# Shaping a minibinder against an SIS domain-containing protein

The target, an SIS domain-containing protein from Alphaproteobacteria: MHHRDAEVSDTTMHDRIDHYHSTLRNLAAAVEATDRSGDVVSVATVLGRFIASARAAHDDGAKLMFVGNGGSAGIASHMAIDYSKNGGMRSLAFNDGAALTCLGNDLGYENVFARQIEMHGRPGDVLIAISSSGRSPNILSAVEAARRIGAAFILTLSGFTPDNPLRATGDGNLYAPSDQYGFVEILHLTLCHAALDLSMGWGVPALEAAEPAIQRTEP

The starting minibinder, 67 residues long: SRFFKGLTDEEYEELMARARRYFVRRAREKYEENGGTLTEDDVDELVGEFNIEVAGLAYQIKQRRRR

Predicted complex (target, then binder):
Amino acid sequence: MHHRDAEVSDTTMHDRIDHYHSTLRNLAAAVEATDRSGDVVSVATVLGRFIASARAAHDDGAKLMFVGNGGSAGIASHMAIDYSKNGGMRSLAFNDGAALTCLGNDLGYENVFARQIEMHGRPGDVLIAISSSGRSPNILSAVEAARRIGAAFILTLSGFTPDNPLRATGDGNLYAPSDQYGFVEILHLTLCHAALDLSMGWGVPALEAAEPAIQRTEP
Amino acid sequence: SRFFKGLTDEEYEELMARARRYFVRRAREKYEENGGTLTEDDVDELVGEFNIEVAGLAYQIKQRRRR
Repeated sequence: MHHRDAEVSDTTMHDRIDHYHSTLRNLAAAVEATDRSGDVVSVATVLGRFIASARAAHDDGAKLMFVGNGGSAGIASHMAIDYSKNGGMRSLAFNDGAALTCLGNDLGYENVFARQIEMHGRPGDVLIAISSSGRSPNILSAVEAARRIGAAFILTLSGFTPDNPLRATGDGNLYAPSDQYGFVEILHLTLCHAALDLSMGWGVPALEAAEPAIQRTEP
Repeated sequence: SRFFKGLTDEEYEELMARARRYFVRRAREKYEENGGTLTEDDVDELVGEFNIEVAGLAYQIKQRRRR
């Protein structure tokens, strides 16, 4: 793997930066989506199901819940605000420091998200569960709690190893095939942010005139 | 009763006309790419694309009236 590191005098910092970006691009193309049965599907299939479920949840008075640890807690808080403010879908993250210390101290840190889902989750809510390793006990417990309270859709975001347990638990599962936190976290944020941006018409030309309602005959 | 609350009847009709045109075009393109068939995976992807496109079109129609 690293045979070149000892011998390389011709690798510049520019080459290393370029390699970092190309690695990120290749990993983005390698994201693998699976459905609830574990069958490989397209990313568009999973994002489409997630977006439809999120809109329906909001329209029915339900909400989105984002959970993650560390950098993924940052992603969770960031996305909860953007889905709420920009997307117009009630969303929150469970990162209040007092809640985390109280529940961690009293119930164990494996229960800090599951307990908040039990207290605040409602039938029809949507969970977005984010774990770089897909092995974080408090994220796995959060998914179990969301199932028990009747979540309408569970999206999981994982990485590191293809056989991680989180990947087997969602209604849609997005796997980033890297063992490096930085790439995995960037890809997870990108997927969440892209789902929102696409749901807001990113890439659709601006509408200047109303589309005719009259149906046309196929050619 | 519509999936996207807050649209007038005319806006909903515009939304569905644009979304239907998108779906028909994409389905035909996939059918031709596959040599005259659509797999279950193809249909699932088309439905996913449709859900995304409908959401984006509804957003853009609402933004147009706000200017």

The site joined a helical stretch of the target, from A44 to D60, with a helix end and loop running from L198 to L207. The binder laid its second helix across both, while its N-terminal loop reached toward target R55 and D59. Nothing here was measured: all structures and effects on binding were predicted.

Each step mutated the parent sequence, meaning the best design up to that point. Mutated positions always refer to the binder.

## The N-terminal loop and the middle of helix 2

Step 1 changed F to I at position 3, D to E at position 44 and E to D at position 53. As a result, predicted affinity was neither gained nor lost, and the parent stayed. Binder F3 had rested on target A52 and R55, whereas isoleucine only grazed target D59. Glutamate at 44 preserved the salt bridge to target R49 and added a backbone hydrogen bond to target T45, while position 53 lost only a faint contact.

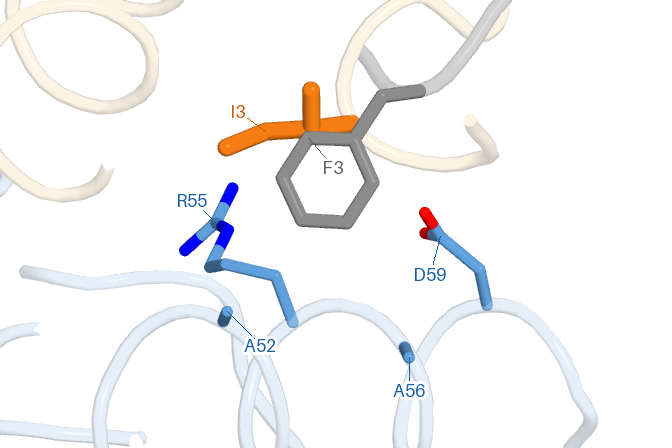
F to I at position 3, with the old side chain in gray, the new one in orange, and target A52, R55, A56 and D59 in blue. These views use one predicted model apiece and draw its polar contacts as dashes; the discussion ignores those that don't recur across predictions.

Step 2 combined I to W at position 52 with R to N at position 64. The variant's affinity was estimated to be far lower than the parent's. Binder I52 had nestled among target L47, G48, I51 and L198, and binder R64 had leaned on target L207. The variant could not be placed reliably; tryptophan may simply have been too large for that hydrophobic patch.

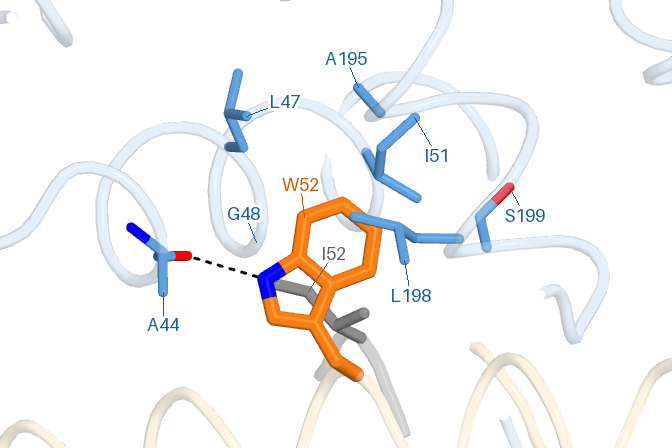
I to W at position 52, with target L47, G48, I51 and L198.

In step 3, a variant with K to R at position 5 and I to T at position 52 was built from the same parent. It was predicted to be much the weaker binder, and its position on the target was uncertain. Binder K5 had hydrogen-bonded to the backbone of target D59, something arginine could also do in principle. Suspicion therefore fell on threonine, which is smaller and more polar than isoleucine.

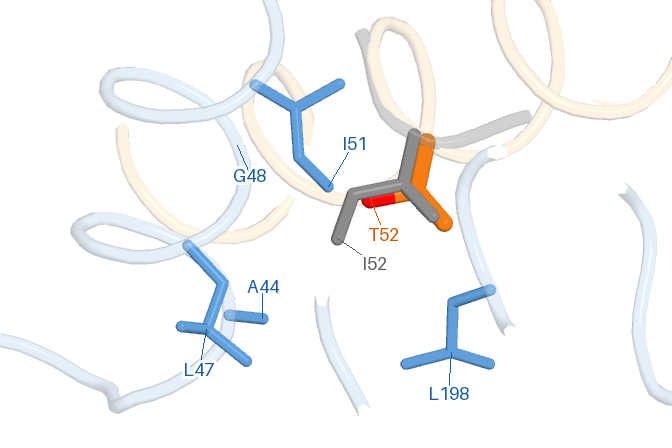
I to T at position 52, overlaid on the parent's pose, with target L47, G48, I51 and L198.

## Helix 1 and the end of helix 2

Step 4 introduced R to E at position 28, Q to E at position 60 and R to N at position 64. Predicted binding afterward was sharply reduced, with no dependable model of the complex. Binder R28 had made no lasting contact, but binder Q60 had hydrogen-bonded to the backbone of target M200 and, like binder R64, lain against target L207. Glutamate cannot donate such a bond, and the overall shift toward negative charge may also have mattered.

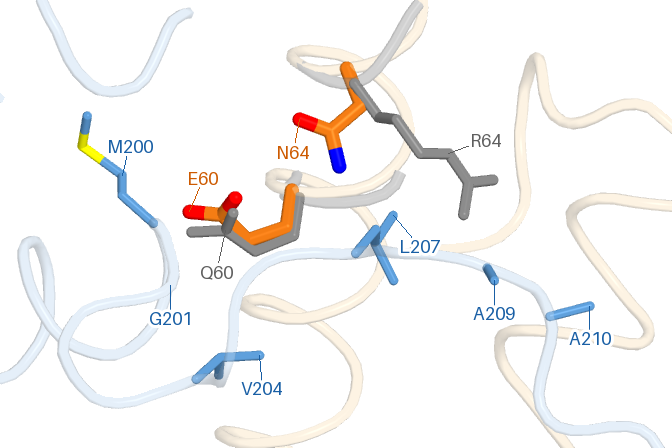
Q to E at position 60 and R to N at position 64, with target M200, G201, V204 and L207.

Step 5 examined R to A at position 21 and Y to F at position 22. Modelled binding was enhanced, and this variant became the parent sequence. Neither helix 1 position touched the target steadily, before or after, although binder R64 gained a contact with target E208. An indirect effect through the binder's fold was conceivable, but the contacts did not really explain the gain.

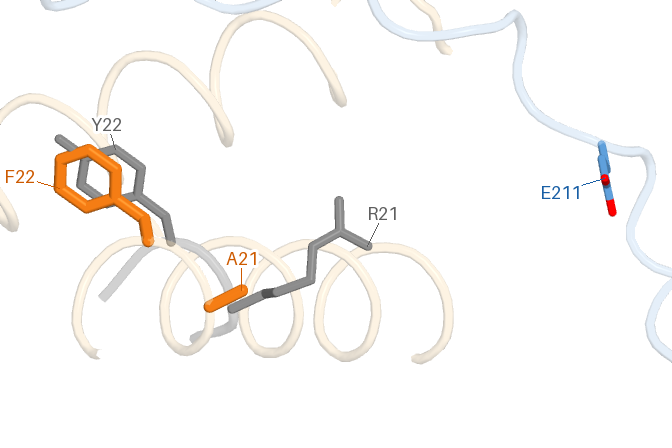
R to A at position 21 and Y to F at position 22, with target E211.

## The binding face of helix 2 and its flanks

Step 6 changed D to E at position 44 and G to Y at position 56. Much of the predicted affinity was lost, along with any convincing placement. Binder G56 had formed a backbone-to-backbone hydrogen bond with target S199, an approach that probably left no room for a ring. The mutation at 44 had been tolerated in step 1, making tyrosine the likelier cause.

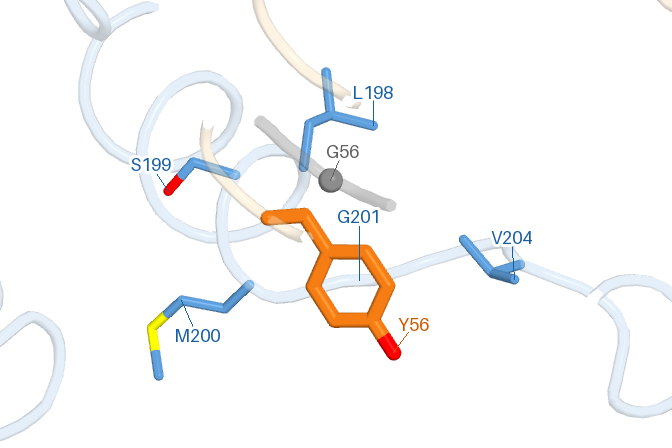
G to Y at position 56, with target L198, S199, M200 and G201.

Step 7 brought N to L at position 51, L to I at position 57 and K to R at position 62. Affinity was estimated to be close to the parent's, so none was kept. Leucine at 51 covered target G48 and A52 just as asparagine had, position 57 remained marginal, and position 62 stayed off the interface. Binder R64 lost its contact with target E208.

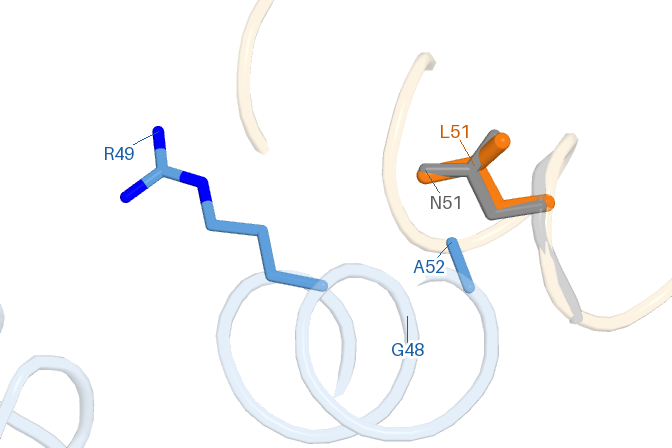
N to L at position 51, with target G48, R49 and A52.

The step 8 variant carried R to E at position 2, E to L at position 45 and Y to W at position 59. It was computed to be the weaker binder. Reversing the charge at 2 removed a salt bridge to target D60 and set a carboxylate against target D59, a plausible source of repulsion. Position 45 traded packing against target S42 for a backbone hydrogen bond to target T45, while tryptophan lay on target M200 as tyrosine had.

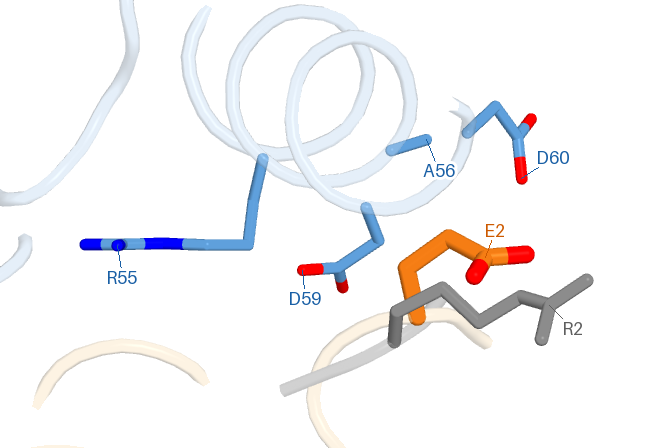
R to E at position 2, with target R55, A56, D59 and D60.

Step 9 introduced S to V at position 1, E to D at position 10 and E to H at position 45. Predicted binding was essentially unchanged, and the parent was retained. Positions 1 and 10 remained clear of the target. Histidine kept the contact with target S42 and added hydrogen bonds to it and, through the backbone, to target T45; such polar bonds may gain little where water competes for them.

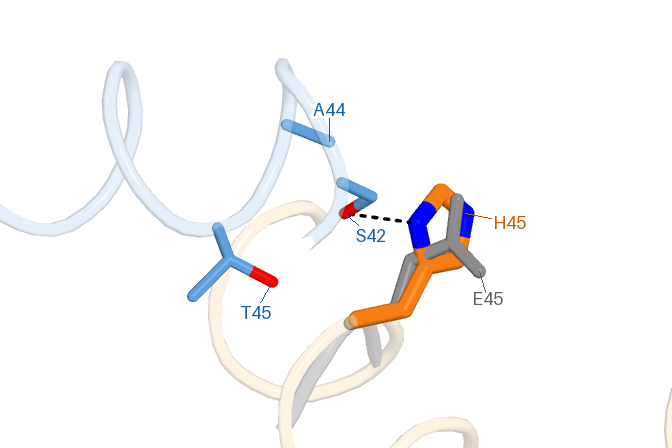
E to H at position 45, with target S42, A44 and T45.

Step 10 tested Q to N at position 60 and I to R at position 61. Modelled binding was greatly diminished. Binder Q60 had rested on target L207, whereas the shorter asparagine merely brushed target M200, G201 and V204. Arginine at 61 also gave up a light touch on target L207, so a loosened hold on this loop was a reasonable explanation.

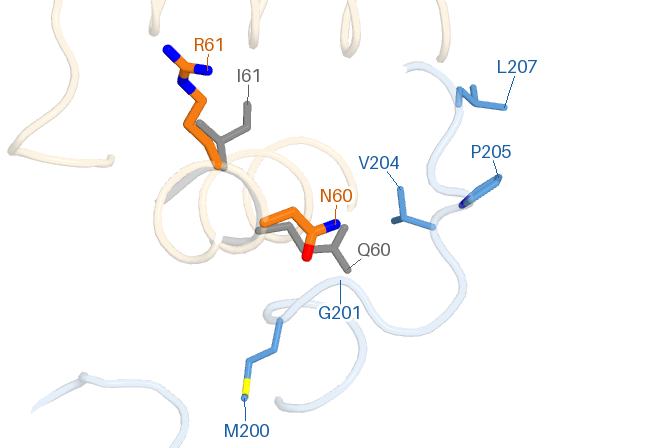
Q to N at position 60 and I to R at position 61, with target M200, G201, V204 and L207.

Step 11 changed A to Y at position 55 and G to N at position 56. As a result, predicted affinity fell steeply, and no trustworthy bound arrangement emerged. Both original residues had sat directly against target S199. As in step 6, added bulk probably held the helix away from the target.

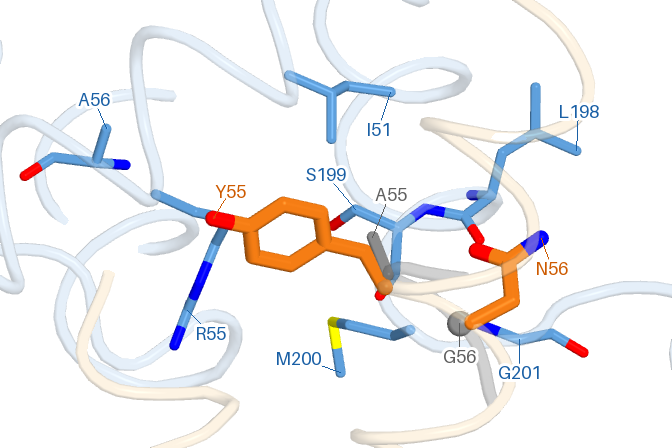
A to Y at position 55 and G to N at position 56, overlaid on the parent's pose, with target I51, R55, S199 and M200.

## The edges near target R55 and L207

Step 12 combined F to W at position 3, A to R at position 17 and Q to R at position 60. The estimated affinity was near that of the parent, which stayed in place. Tryptophan kept target R55 and exchanged target A52 for I51, while position 17 remained out of contact. Arginine at 60 retained target L207 and hydrogen-bonded to the backbone of target G201 and V204, yet the combination brought no clear gain.

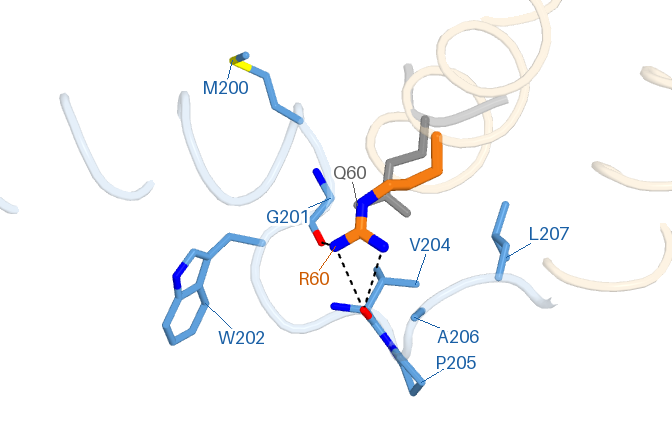
Q to R at position 60, with target M200, G201, V204 and L207.

In step 13, the parent received R to N at position 2, F to Y at position 3 and E to A at position 49. This was predicted to be a far weaker binder, with no well-defined docking. Asparagine could not reproduce the salt bridge from binder R2 to target D60, echoing step 8. Position 3 had accepted other side chains and binder E49 had only skimmed target A44, though neither mutation could be cleared.

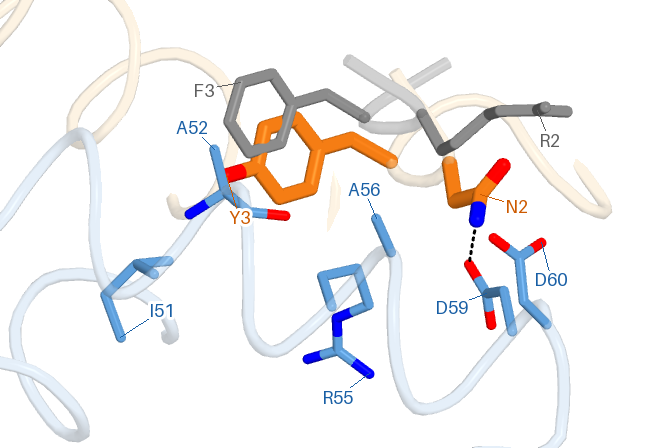
R to N at position 2 and F to Y at position 3, with target A52, R55, A56 and D60.

Step 14 introduced F to Y at position 4, N to L at position 51 and Q to L at position 60. Predicted binding improved, and all three passed into the parent sequence. Tyrosine settled against target R55, where phenylalanine had made no steady contact. Leucine at 60 extended the packing from target L207 to G201 and V204, a good chemical match for that nonpolar loop. Leucine at 51 again left its contacts unchanged, so the other two seemed likelier contributors, though none was tested alone.

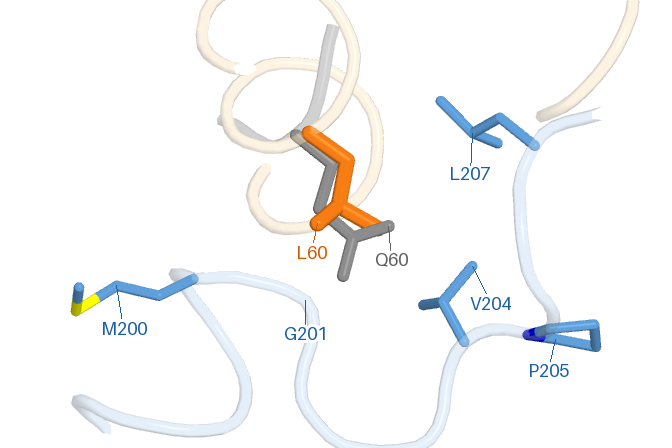
Q to L at position 60, with target G201, V204 and L207.

Step 15 examined E to A at position 10, L to W at position 57 and R to H at position 64. Computed binding was severely diminished. Tryptophan pressed on target V204, which leucine had only grazed, histidine lost a faint contact with target L207, and position 10 stayed uninvolved. Binder K5 even regained its hydrogen bond to target D59. These modest shifts did not account for so large a drop.

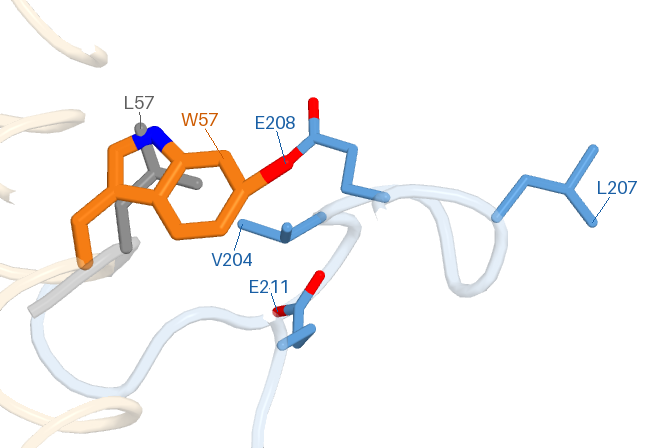
L to W at position 57, with target V204, L207, E208 and E211.

Step 16 changed E to K at position 10, E to L at position 14 and R to Y at position 18. Predicted affinity declined as a result. Of these binder residues only R18 had engaged the target, lying along its L207, and tyrosine made just glancing contact with target V204 and P205. That lost packing was the simplest inference.

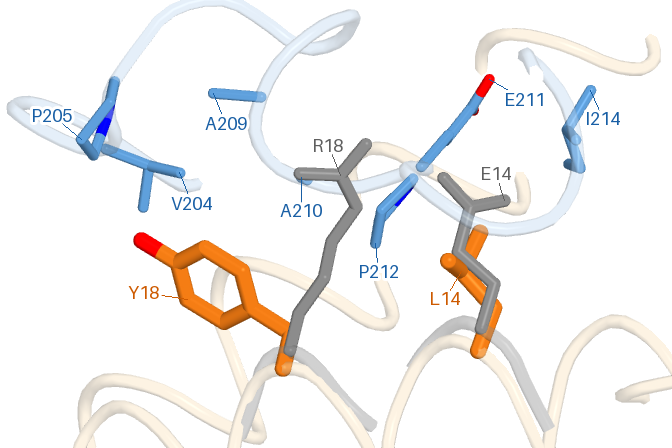
R to Y at position 18 and E to L at position 14, with target V204, P205, A209 and E211.

## The central hydrophobic patch

Step 17 paired I to Y at position 52 with L to F at position 57. Affinity was estimated to be far below the parent's, and the complex could not be modelled with confidence. Binder I52 had fitted among target A44, L47, G48, I51 and L198, where tyrosine probably matched neither shape nor polarity. An aromatic residue at the marginal position 57 had also featured in step 15, so both mutations remained suspect.

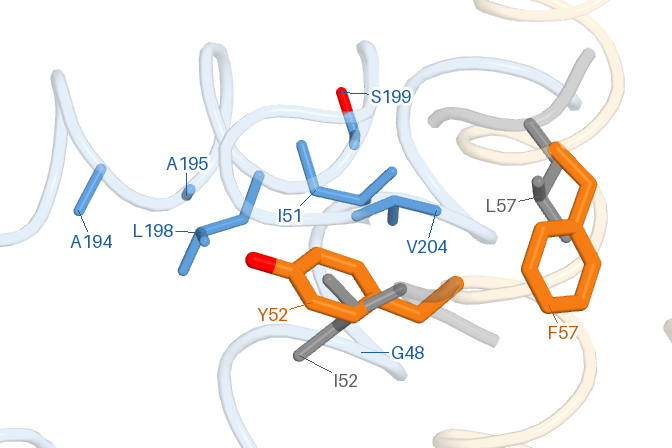
I to Y at position 52 and L to F at position 57, with target G48, I51, L198 and V204.

The step 18 variant was built with L to M at position 51 and A to G at position 55. It was predicted to bind more weakly than the parent. Methionine still covered target G48 and A52, but glycine scarcely reached target S199, and binder I52 lost target I51. A restored salt bridge from binder D44 to target R49 did not compensate. Removing the alanine methyl may have cost both packing and helix stability.

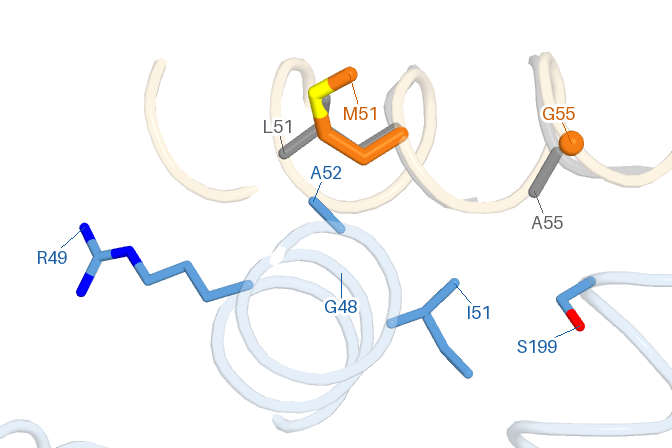
L to M at position 51 and A to G at position 55, with target G48, I51, A52 and S199.

## The whole interface

The best design was that of step 14, predicted to bind far better than the start. It carried the mutations at positions 21 and 22 from step 5, together with its own at 4, 51 and 60.

Its sequence: SRFYKGLTDEEYEELMARARAFFVRRAREKYEENGGTLTEDDVDELVGEFLIEVAGLAYLIKQRRRR

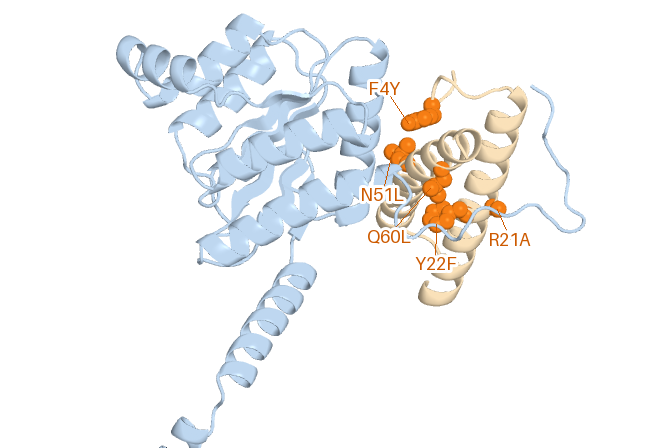
The final complex, with the target in pale blue, the binder in pale orange and the side chains that differ from the start as orange spheres.

Because mutations always came in groups, the preferences of single positions remained inferences. The predictions favored a closely fitted second helix: isoleucine at 52 against target L47, I51 and L198, with alanine at 55 and glycine at 56 beside target S199. Around that core, the best design placed leucine at 51 over target G48 and A52, tyrosine at 59 on target M200, and leucine at 60 along target G201, V204 and L207. At the edges, the predictions favored arginine at 2 near target D60, tyrosine at 4 on target R55 and arginine at 18 on target L207, while positions 3, 44 and 45 allowed some variation.

They argued against aromatic or small polar residues at 52, added bulk at 55 and 56, glycine at 55, aromatics at 57, and asparagine or glutamate at 60. Every variant that gave up the binder's arginine at 2, 18 or 64 was also predicted to bind less well.